# Reading a minibinder's interface with an FHA domain

The target is an FHA domain-containing protein from an Actinomycetes bacterium.

Target sequence: MGKSEPVRDLTSTIHLGPRNTVKDRSELLAQLSDSDRLAISELPQDRALLISLSASGQGQRLLISEDVTSIGRGVESEIFLSDITVSRRHAQIERSRRGNSSEFLLRDRGSLNGTYVNNVSQRESKLSSGDEVQIGKFRFLFIRGDK

Starting binder: SRQLLRELIDLNDFYEDIREAYQKREREIAAAGPGEENSAEGRAVAAARMTAVGILRTLQPIIIELQEELAQ

Structure prediction before any mutation:
């Protein structure tokens, strides 16, 4: 008997908090189109992508190339999400250089419905490639460049 | 009706502004010094923000339902 597992409730059957395995990440990455994969393969290490996980399967790519990228339903947002579930000033992604790498911090700007990373509400979260970001009804895969 | 949908979204945005203004004021009061968030003004501002939140929580499902009906 290895390490004991936490007690699970019925929500585990609806995929709340799956086990942290390579298979789960591979399944998410398998949903990417060939053009998504090409864009990722060319992505410099000081940039990132948000790739839409919309229900229709048609991915939209949003480039994160600025030090601050605002996200919201307001028309002034750099990432404009036109849906009532998104606050006008919902969130932002902050890029910073830490030594030889760039870090991307997702910060909620006091949104009504919250900002989620891997299904957990976050006021701020350092993003890693493969993280799932939810803002209102919109779900994205975050991929950081490594070139 | 699409006119009603536009009016409900405008009302939602009005209450978003109110919530944001009180949220900002709430932060300013807390930053003014220890315990200021528990002052009479701090409590009143927090209560006003939460009232706006309640209104927004009521409006959003109505807007969503109307949007879905009009998309039919």
């Amino acid at each position: 008997m290895g390490k004991s597992e936490p007690v699970r409730d019925l929500t585990s059957t609806i995929h709340l908090g799956p086990r942290n395995t390579v298979k789960d990440r591979s399944e998410l990455l398998a949903q990417l189109s060939d053009s998504d994969r090409l864009a990722i393969s060319e992505l410099p290490q000081d940039r990132a992508l948000l790739i839409s996980l919309s229900a229709s399967g048609q991915g939209q790519r949003l480039l994160i190339s600025e030090d601050v990228t605002s996200i919201g339903r307001g028309v002034e947002s750099e990432i404009f999400l036109s849906d009532i579930t998104v606050s006008r000033r919902h969130a932002q992604i902050e890029r910073s250089r830490r030594g030889n790498s760039s870090e991307f911090l997702l910060r909620d700007r006091g949104s009504l419905n919250g900002t989620y990373v891997n299904n957990v509400s976050q006021r701020e979260s350092k993003l890693s490639s493969g993280d799932e970001v939810q803002i209102g009804k919109f779900r994205f895969l975050f991929i950081r460049g490594d070139k | 009706s699409r006119q009603l949908l536009r009016e409900l979204i405008d009302l939602n945005d009005f209450y978003e502004d109110i919530r944001e203004a009180y949220q900002k004021r709430e932060r300013e009061i807390a930053a003014a010094g220890p315990g200021e968030e528990n002052s009479a003004e701090g409590r009143a501002v927090a209560a006003a923000r939460m009232t706006a939140v309640g209104i927004l929580r009521t409006l959003q499902p109505i807007i969503i339902e109307l949007q879905e009906e009009l998309a039919q």

All structures and changes in binding here are computed, not measured.

## Variant 1

How do Arg57Phe, Pro61Asp and Glu68Arg change binding? They boost predicted binding and become the baseline. On the binder's second helix, Arg57 hydrogen-bonded to target Leu112 and Asn113; Phe57 gives up those bonds, still rests against Leu112 and reaches target Pro6. Asp61 adds a salt bridge to target Arg8, while position 68 makes no lasting contact. Either new interaction could explain the gain.

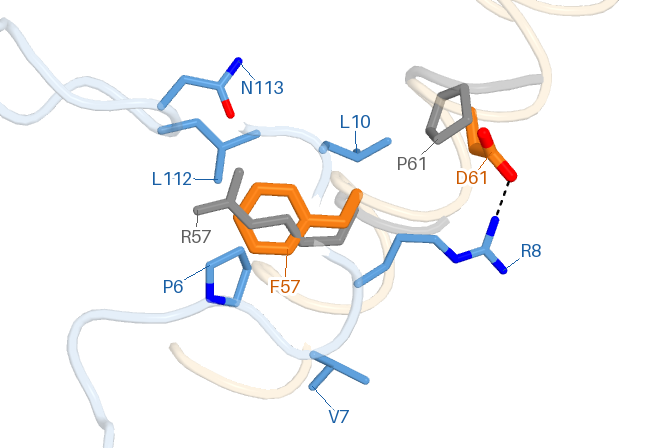
Arg57Phe and Pro61Asp near target Pro6, Arg8 and Leu112, with old side chains gray, new ones orange and the target blue. The close-ups each come from a single predicted structure, whose polar contacts are dashed; the text goes by what most predictions agree on, which may be fewer bonds.

## Variant 2

Do Glu16Arg and Arg19Tyr reduce affinity? Yes, predicted affinity drops sharply, and no reliable complex emerges. On the first helix, Glu16 paired with target Arg73 and Arg88, while Arg19 bonded to the backbone of target Gly110 and Ser111. Putting a positive charge among arginines plausibly causes repulsion.

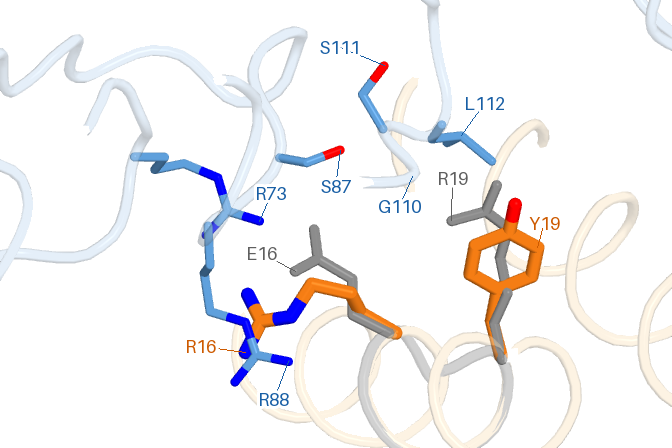
Glu16Arg and Arg19Tyr overlaid on the baseline pose, near target Arg73, Arg88 and Gly110.

## Variant 3

How should we rate Asp13Leu with Asp61Glu? Very harmful, by prediction, with no dependable placement of the binder. Leucine cannot replace Asp13's salt bridges to target Arg73 and Arg88. That seems a likelier cause than lengthening the acid that faced target Arg8.

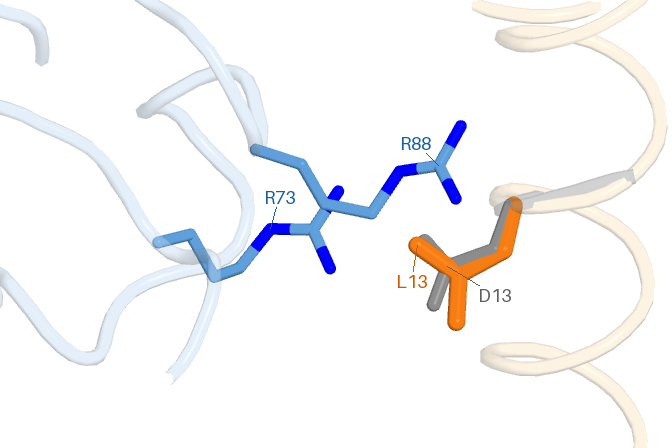
Asp13Leu overlaid on the baseline pose, beside target Arg73 and Arg88.

## Variant 4

Do Glu16Gln and Phe57Ile improve recognition? No, modelled recognition is much worse. Glutamine resembles glutamate in shape but is uncharged, and it forms no salt bridge to target Arg73 or Arg88. Ile57 meets target Arg8 instead of Pro6 and Leu112, so both helices lose contacts.

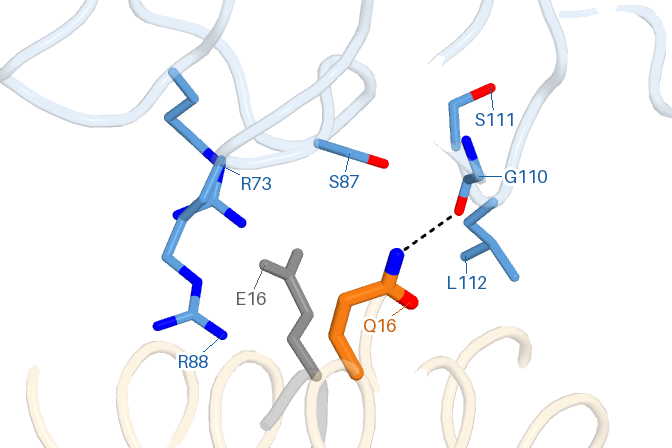
Glu16Gln near target Arg73, Ser87 and Arg88.

## Variant 5

What happens to affinity with Arg19Leu and Tyr22Phe? Predicted affinity rises, and this becomes the baseline. Leu19 gives up arginine's hydrogen bonds and only grazes target Gly110, but binder Gln23 now bonds to that glycine's backbone. Position 22 makes no lasting contact, and Asp61's bridge to target Arg8 disappears. Removing a positive charge near an arginine-rich surface may help, though neither substitution is tested alone.

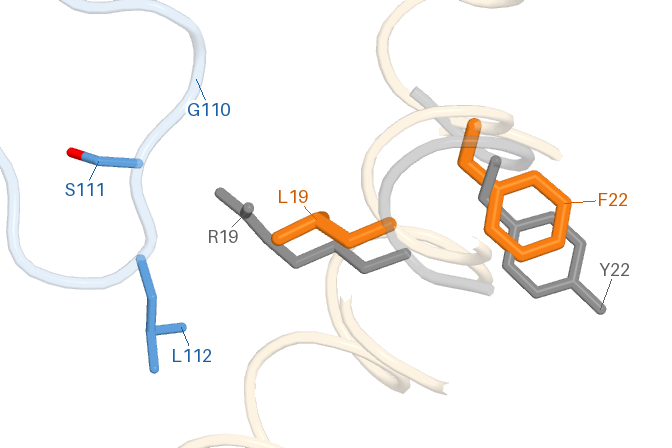
Arg19Leu and Tyr22Phe near target Gly110, Ser111 and Leu112.

## Variant 6

Following Asp13Ser and Glu16Asp, how does the binder compare with the baseline? It is predicted to bind far worse, with no trustworthy pose. Both original acids engaged target Arg73 and Arg88. Serine removes one charge and aspartate shortens the other's reach, probably weakening the same anchor.

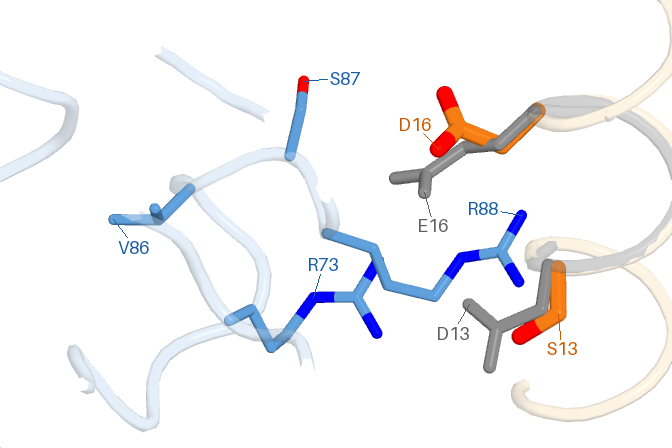
Asp13Ser and Glu16Asp overlaid on the baseline pose, near target Arg73 and Arg88.

## Variant 7

What do Asp13Glu and Phe57Asn do to binding? They severely erode it in the model. Glu13 keeps the charge yet only brushes target Arg73 and Arg88, and binder Asp17 loses target Arg89. Asn57 scarcely reaches target Leu112, where phenylalanine sat snugly. Charge alone appears insufficient at position 13, although Asn57 may share the blame.

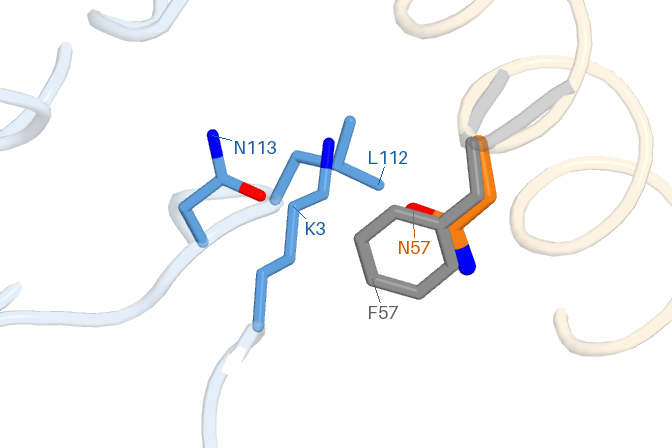
Phe57Asn near target Leu112 and Asn113.

## Variant 8

Do Asp13Ile, Asp17Trp and Leu19Thr lower affinity? Yes, computed affinity falls steeply, and no convincing complex forms. The aspartates paired with target Arg73, Arg88 and Arg89, and hydrophobic replacements offer these charges no partner. Leu19 had little contact to lose.

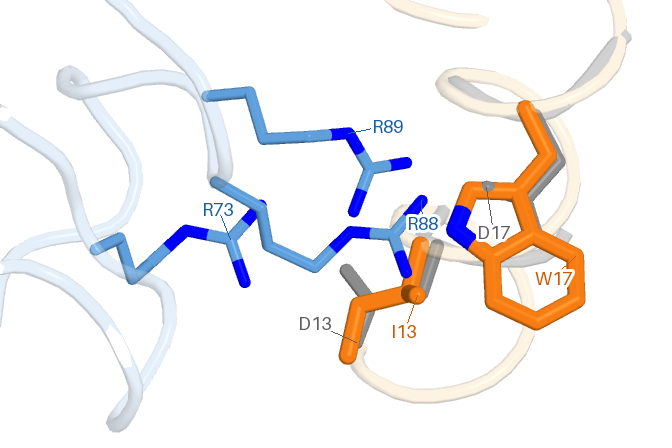
Asp13Ile and Asp17Trp overlaid on the baseline pose, near target Arg73, Arg88 and Arg89.

## Variant 9

How do Asp17Met and Leu19Met rate? As strongly harmful to predicted binding. Met17 forfeits the salt bridges to target Arg88 and Arg89, and binder Asp13 also loses its bonds to Arg88. Met19 grazes target Gly110 just as leucine did, which points toward the missing acid.

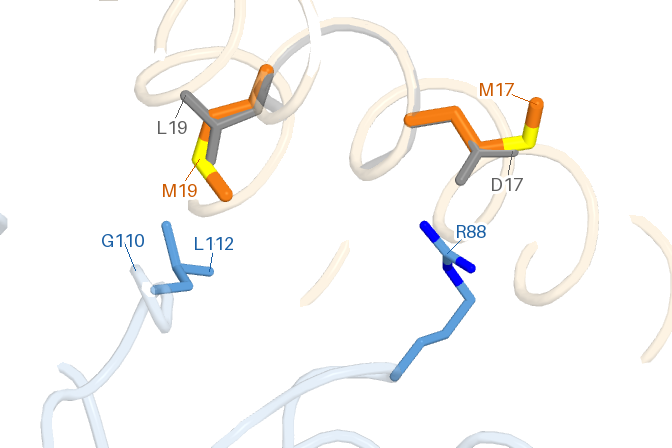
Asp17Met and Leu19Met near target Arg88, Gly110 and Leu112.

## Variant 10

Is recognition improved by Ile9Glu and Asp61Ala? No, predicted recognition is essentially unaffected, and the baseline stays. Ile9 only skimmed target Arg73, and Glu9 forms no lasting contact with it. Asp61 was already out of touch with the target, so alanine presumably sacrifices little.

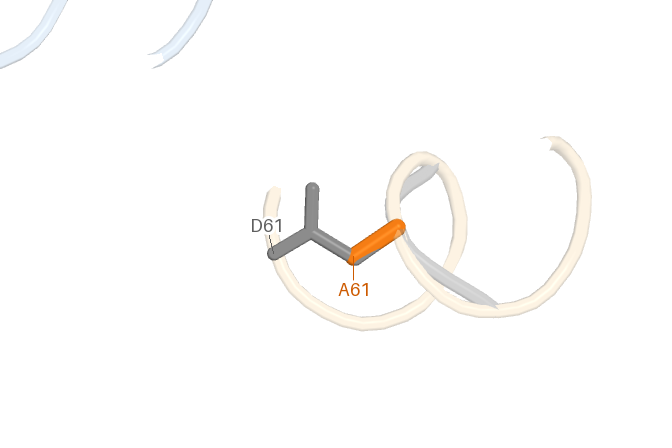
Asp61Ala, with no target residue close enough to draw.

## Variant 11

Where does affinity go with Asp13Leu and Glu16Met? It falls a long way in the prediction, which finds no reliable pose. Nonpolar side chains replace the acids facing target Arg73 and Arg88, and their bulk apparently cannot stand in for charge pairing.

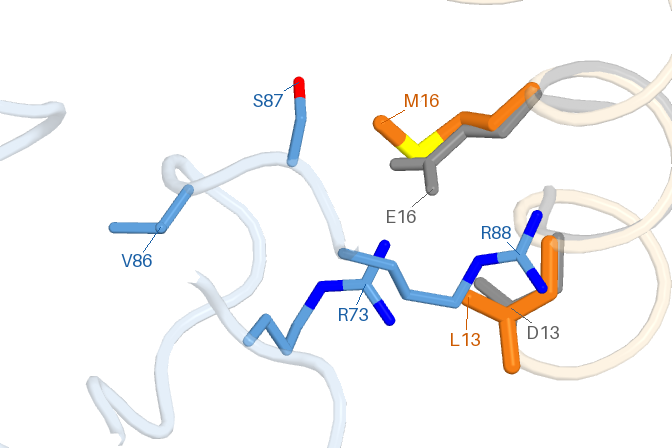
Asp13Leu and Glu16Met overlaid on the baseline pose, near target Arg73 and Arg88.

## Variant 12

After Glu16Asp, Glu20Asp and Phe57Tyr, how does binding compare? It is expected to be far weaker than the baseline's. Asp16 keeps target Arg88 but loses Arg73, while Asp20 and binder Asp17 no longer pair with target Arg89. Tyr57 gains a hydrogen bond to target Leu112's backbone, apparently too little to offset the shortened acids.

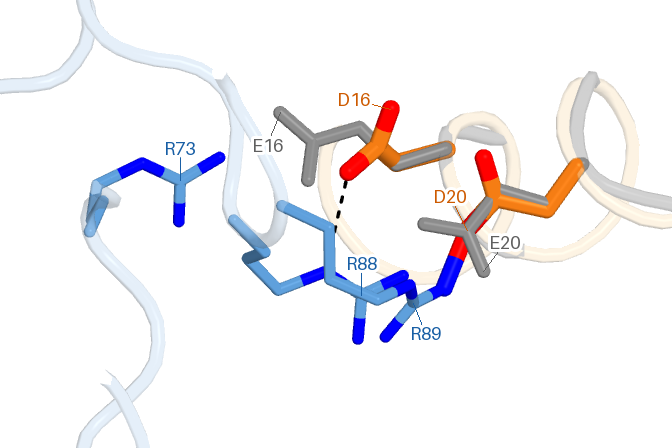
Glu16Asp and Glu20Asp near target Arg73, Arg88 and Arg89.

## Variant 13

How do Asn12Phe and Ile18Val affect binding? They leave predicted binding about as it is, and are not kept. Asn12 was marginal, whereas Phe12 lies against target Arg73, Ile84 and Leu112. However, binder Gln60 loses its hydrogen bond to target Asn113 and its packing against Ile84, perhaps cancelling the gain. Position 18 stays clear of the target.

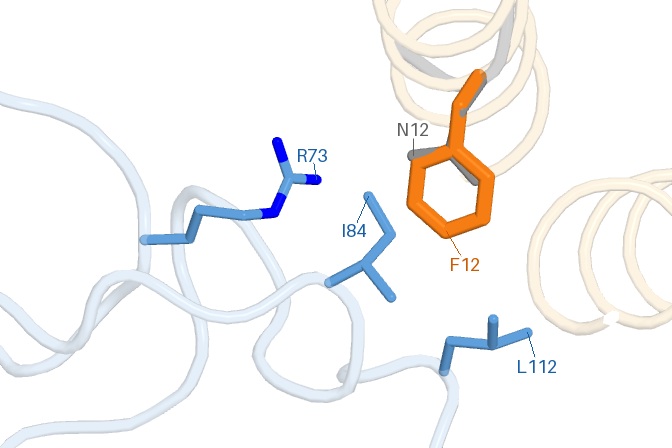
Asn12Phe near target Arg73, Ile84 and Leu112.

## Variant 14

Do Ile9Val, Asn12Tyr and Leu56Phe reduce affinity? Yes, predicted affinity decreases greatly. Val9 makes no lasting contact, Tyr12 bonds to target Ile84's backbone, and Phe56 retains leucine's contact with target Leu112. Yet binder Gln23 and Gln60 lose their bonds to the backbone of target Gly110 and Ile84, respectively. Together, the larger rings may shift the binder.

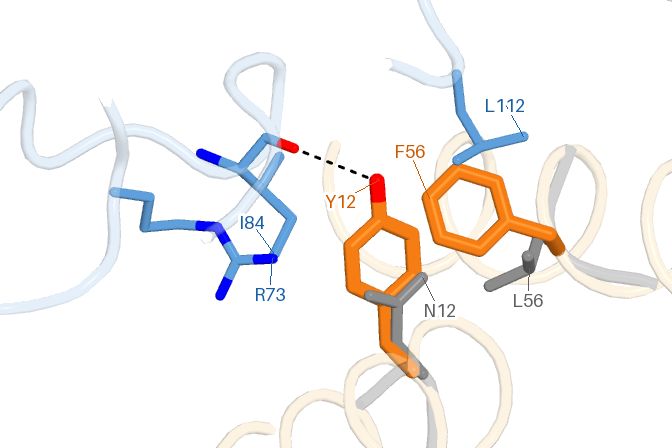
Asn12Tyr and Leu56Phe near target Arg73, Ile84 and Leu112.

## Variant 15

How should we judge Met50Glu with Phe57Lys? Most likely neutral, by prediction, so the baseline stands. Position 50 has no lasting target contact either way. Lys57 still leans on target Leu112, probably through its hydrocarbon stem, suggesting that a ring is not essential.

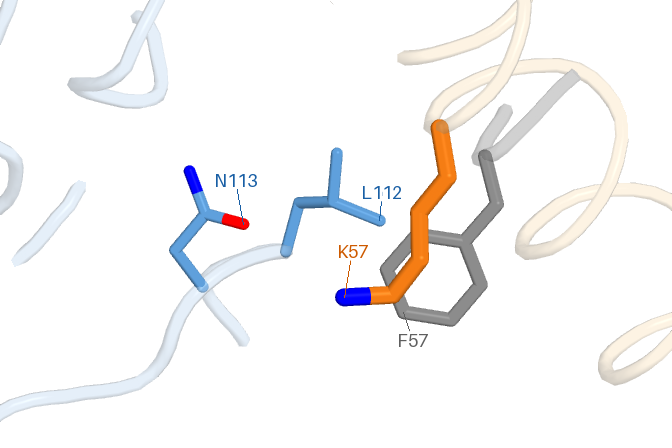
Phe57Lys beside target Leu112 and Asn113.

## Variant 16

Do Glu16Gln and Glu20Arg confer better recognition? No, computed recognition worsens drastically, leaving no dependable pose. Gln16 removes a charge facing target Arg73 and Arg88, while Arg20 turns target Arg89's partner into a likely source of repulsion.

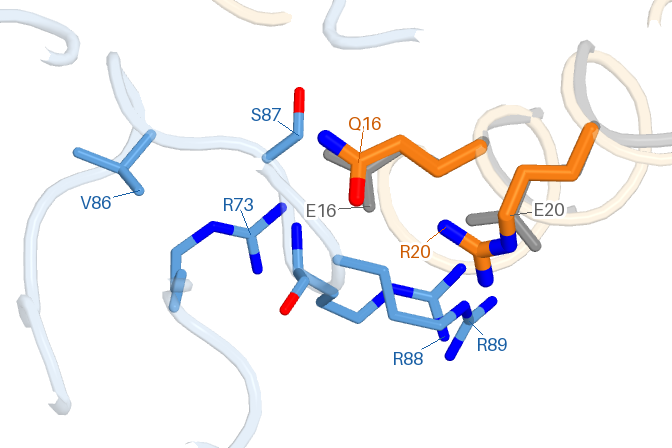
Glu16Gln and Glu20Arg overlaid on the baseline pose, near target Arg73, Arg88 and Arg89.

## Variant 17

What becomes of affinity with Asn12Asp, Leu19Met and Gln23Ser? Predicted affinity falls sharply. Asp12 gains a salt bridge to target Arg73, and Met19 remains peripheral. The short Ser23 loses glutamine's bond to target Gly110, and binder Gln60 slips off target Thr85. These losses may outweigh the new bridge.

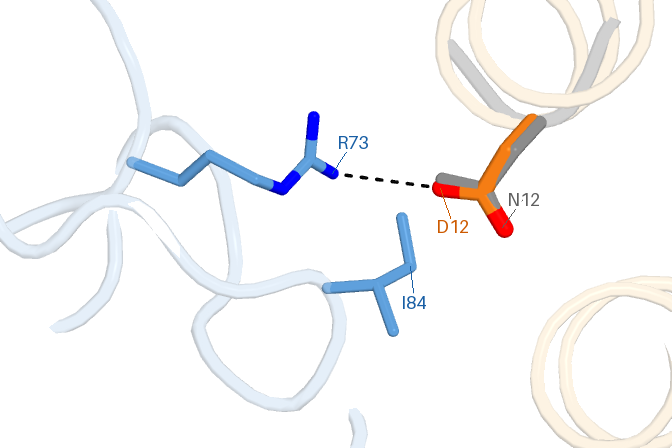
Asn12Asp beside target Arg73 and Ile84.

## Variant 18

With Asp17Glu, Glu20Asp and Ile64Val, how does the binder compare? It is predicted to bind worse than the baseline. Glu17 keeps target Arg88 but loses Arg89, which Asp20 still holds. The smaller Val64 hardly reaches target Ile84, which isoleucine covered. Even conservative substitutions seem to loosen the fit.

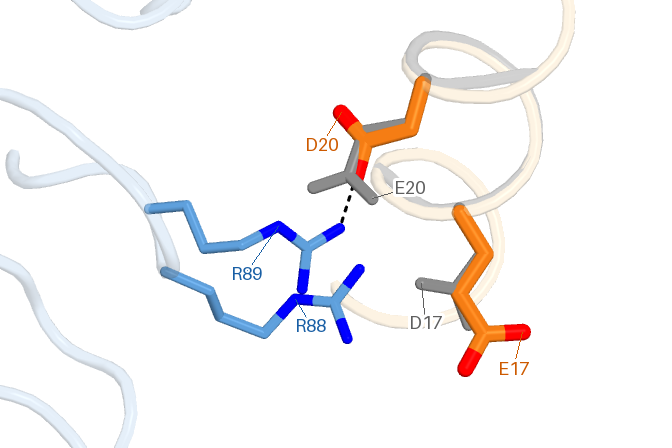
Asp17Glu and Glu20Asp near target Arg88 and Arg89.

## Variant 19

How do Tyr15Phe, Leu19Phe and Ile62Glu change binding? Predicted binding stays about level, and they are not kept. Phe19 settles against target Leu112, while positions 15 and 62 make no lasting contact. Target Arg88 trades its salt bridge with binder Asp13 for one with Glu20, so gains and losses may balance.

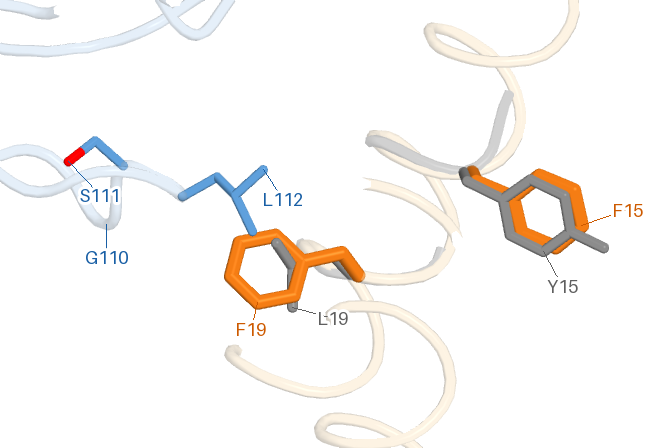
Tyr15Phe and Leu19Phe near target Gly110, Ser111 and Leu112.

## The best design and what the target wants

The best design is variant 5, carrying Arg19Leu, Tyr22Phe, Arg57Phe, Pro61Asp and Glu68Arg. It is predicted to bind far better than the starting binder, with a confidently modelled interface.

Final binder: SRQLLRELIDLNDFYEDILEAFQKREREIAAAGPGEENSAEGRAVAAARMTAVGILFTLQDIIIELQRELAQ

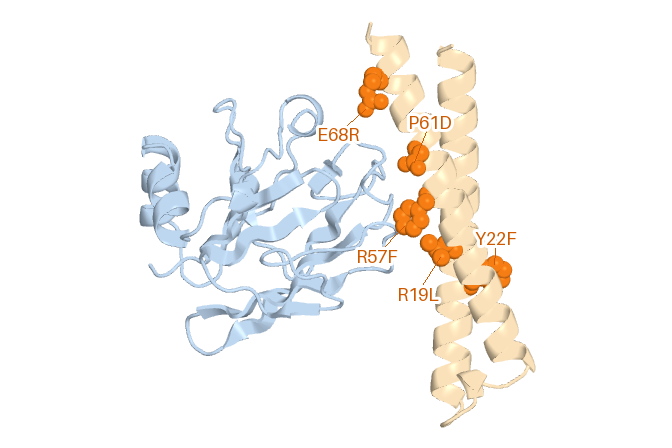
The final complex, with the target pale blue, the binder pale orange and the changed side chains as orange spheres.

The predictions favor an acidic face on the binder's first helix: Asp13 and Glu16 for target Arg73 and Arg88, Asp17 for Arg88 and Arg89, and Glu20 for Arg89. Length appears to matter as well as charge. Every variant altering these acids fares worse, although each carries more than one substitution.

Around that core, the models favor Gln23 bonding to target Gly110, and Gln60 bonding to target Ile84 and Asn113. Nonpolar surface from Leu56 and Phe57 covers target Leu112, with lysine also tolerated at 57, while Ile63 and Ile64 cover target Ile84. Position 19 accommodates leucine or phenylalanine.

The predictions argue against neutralizing, reversing or resizing the four acids, and against gaining a new contact at the expense of the glutamines' bonds to the target backbone.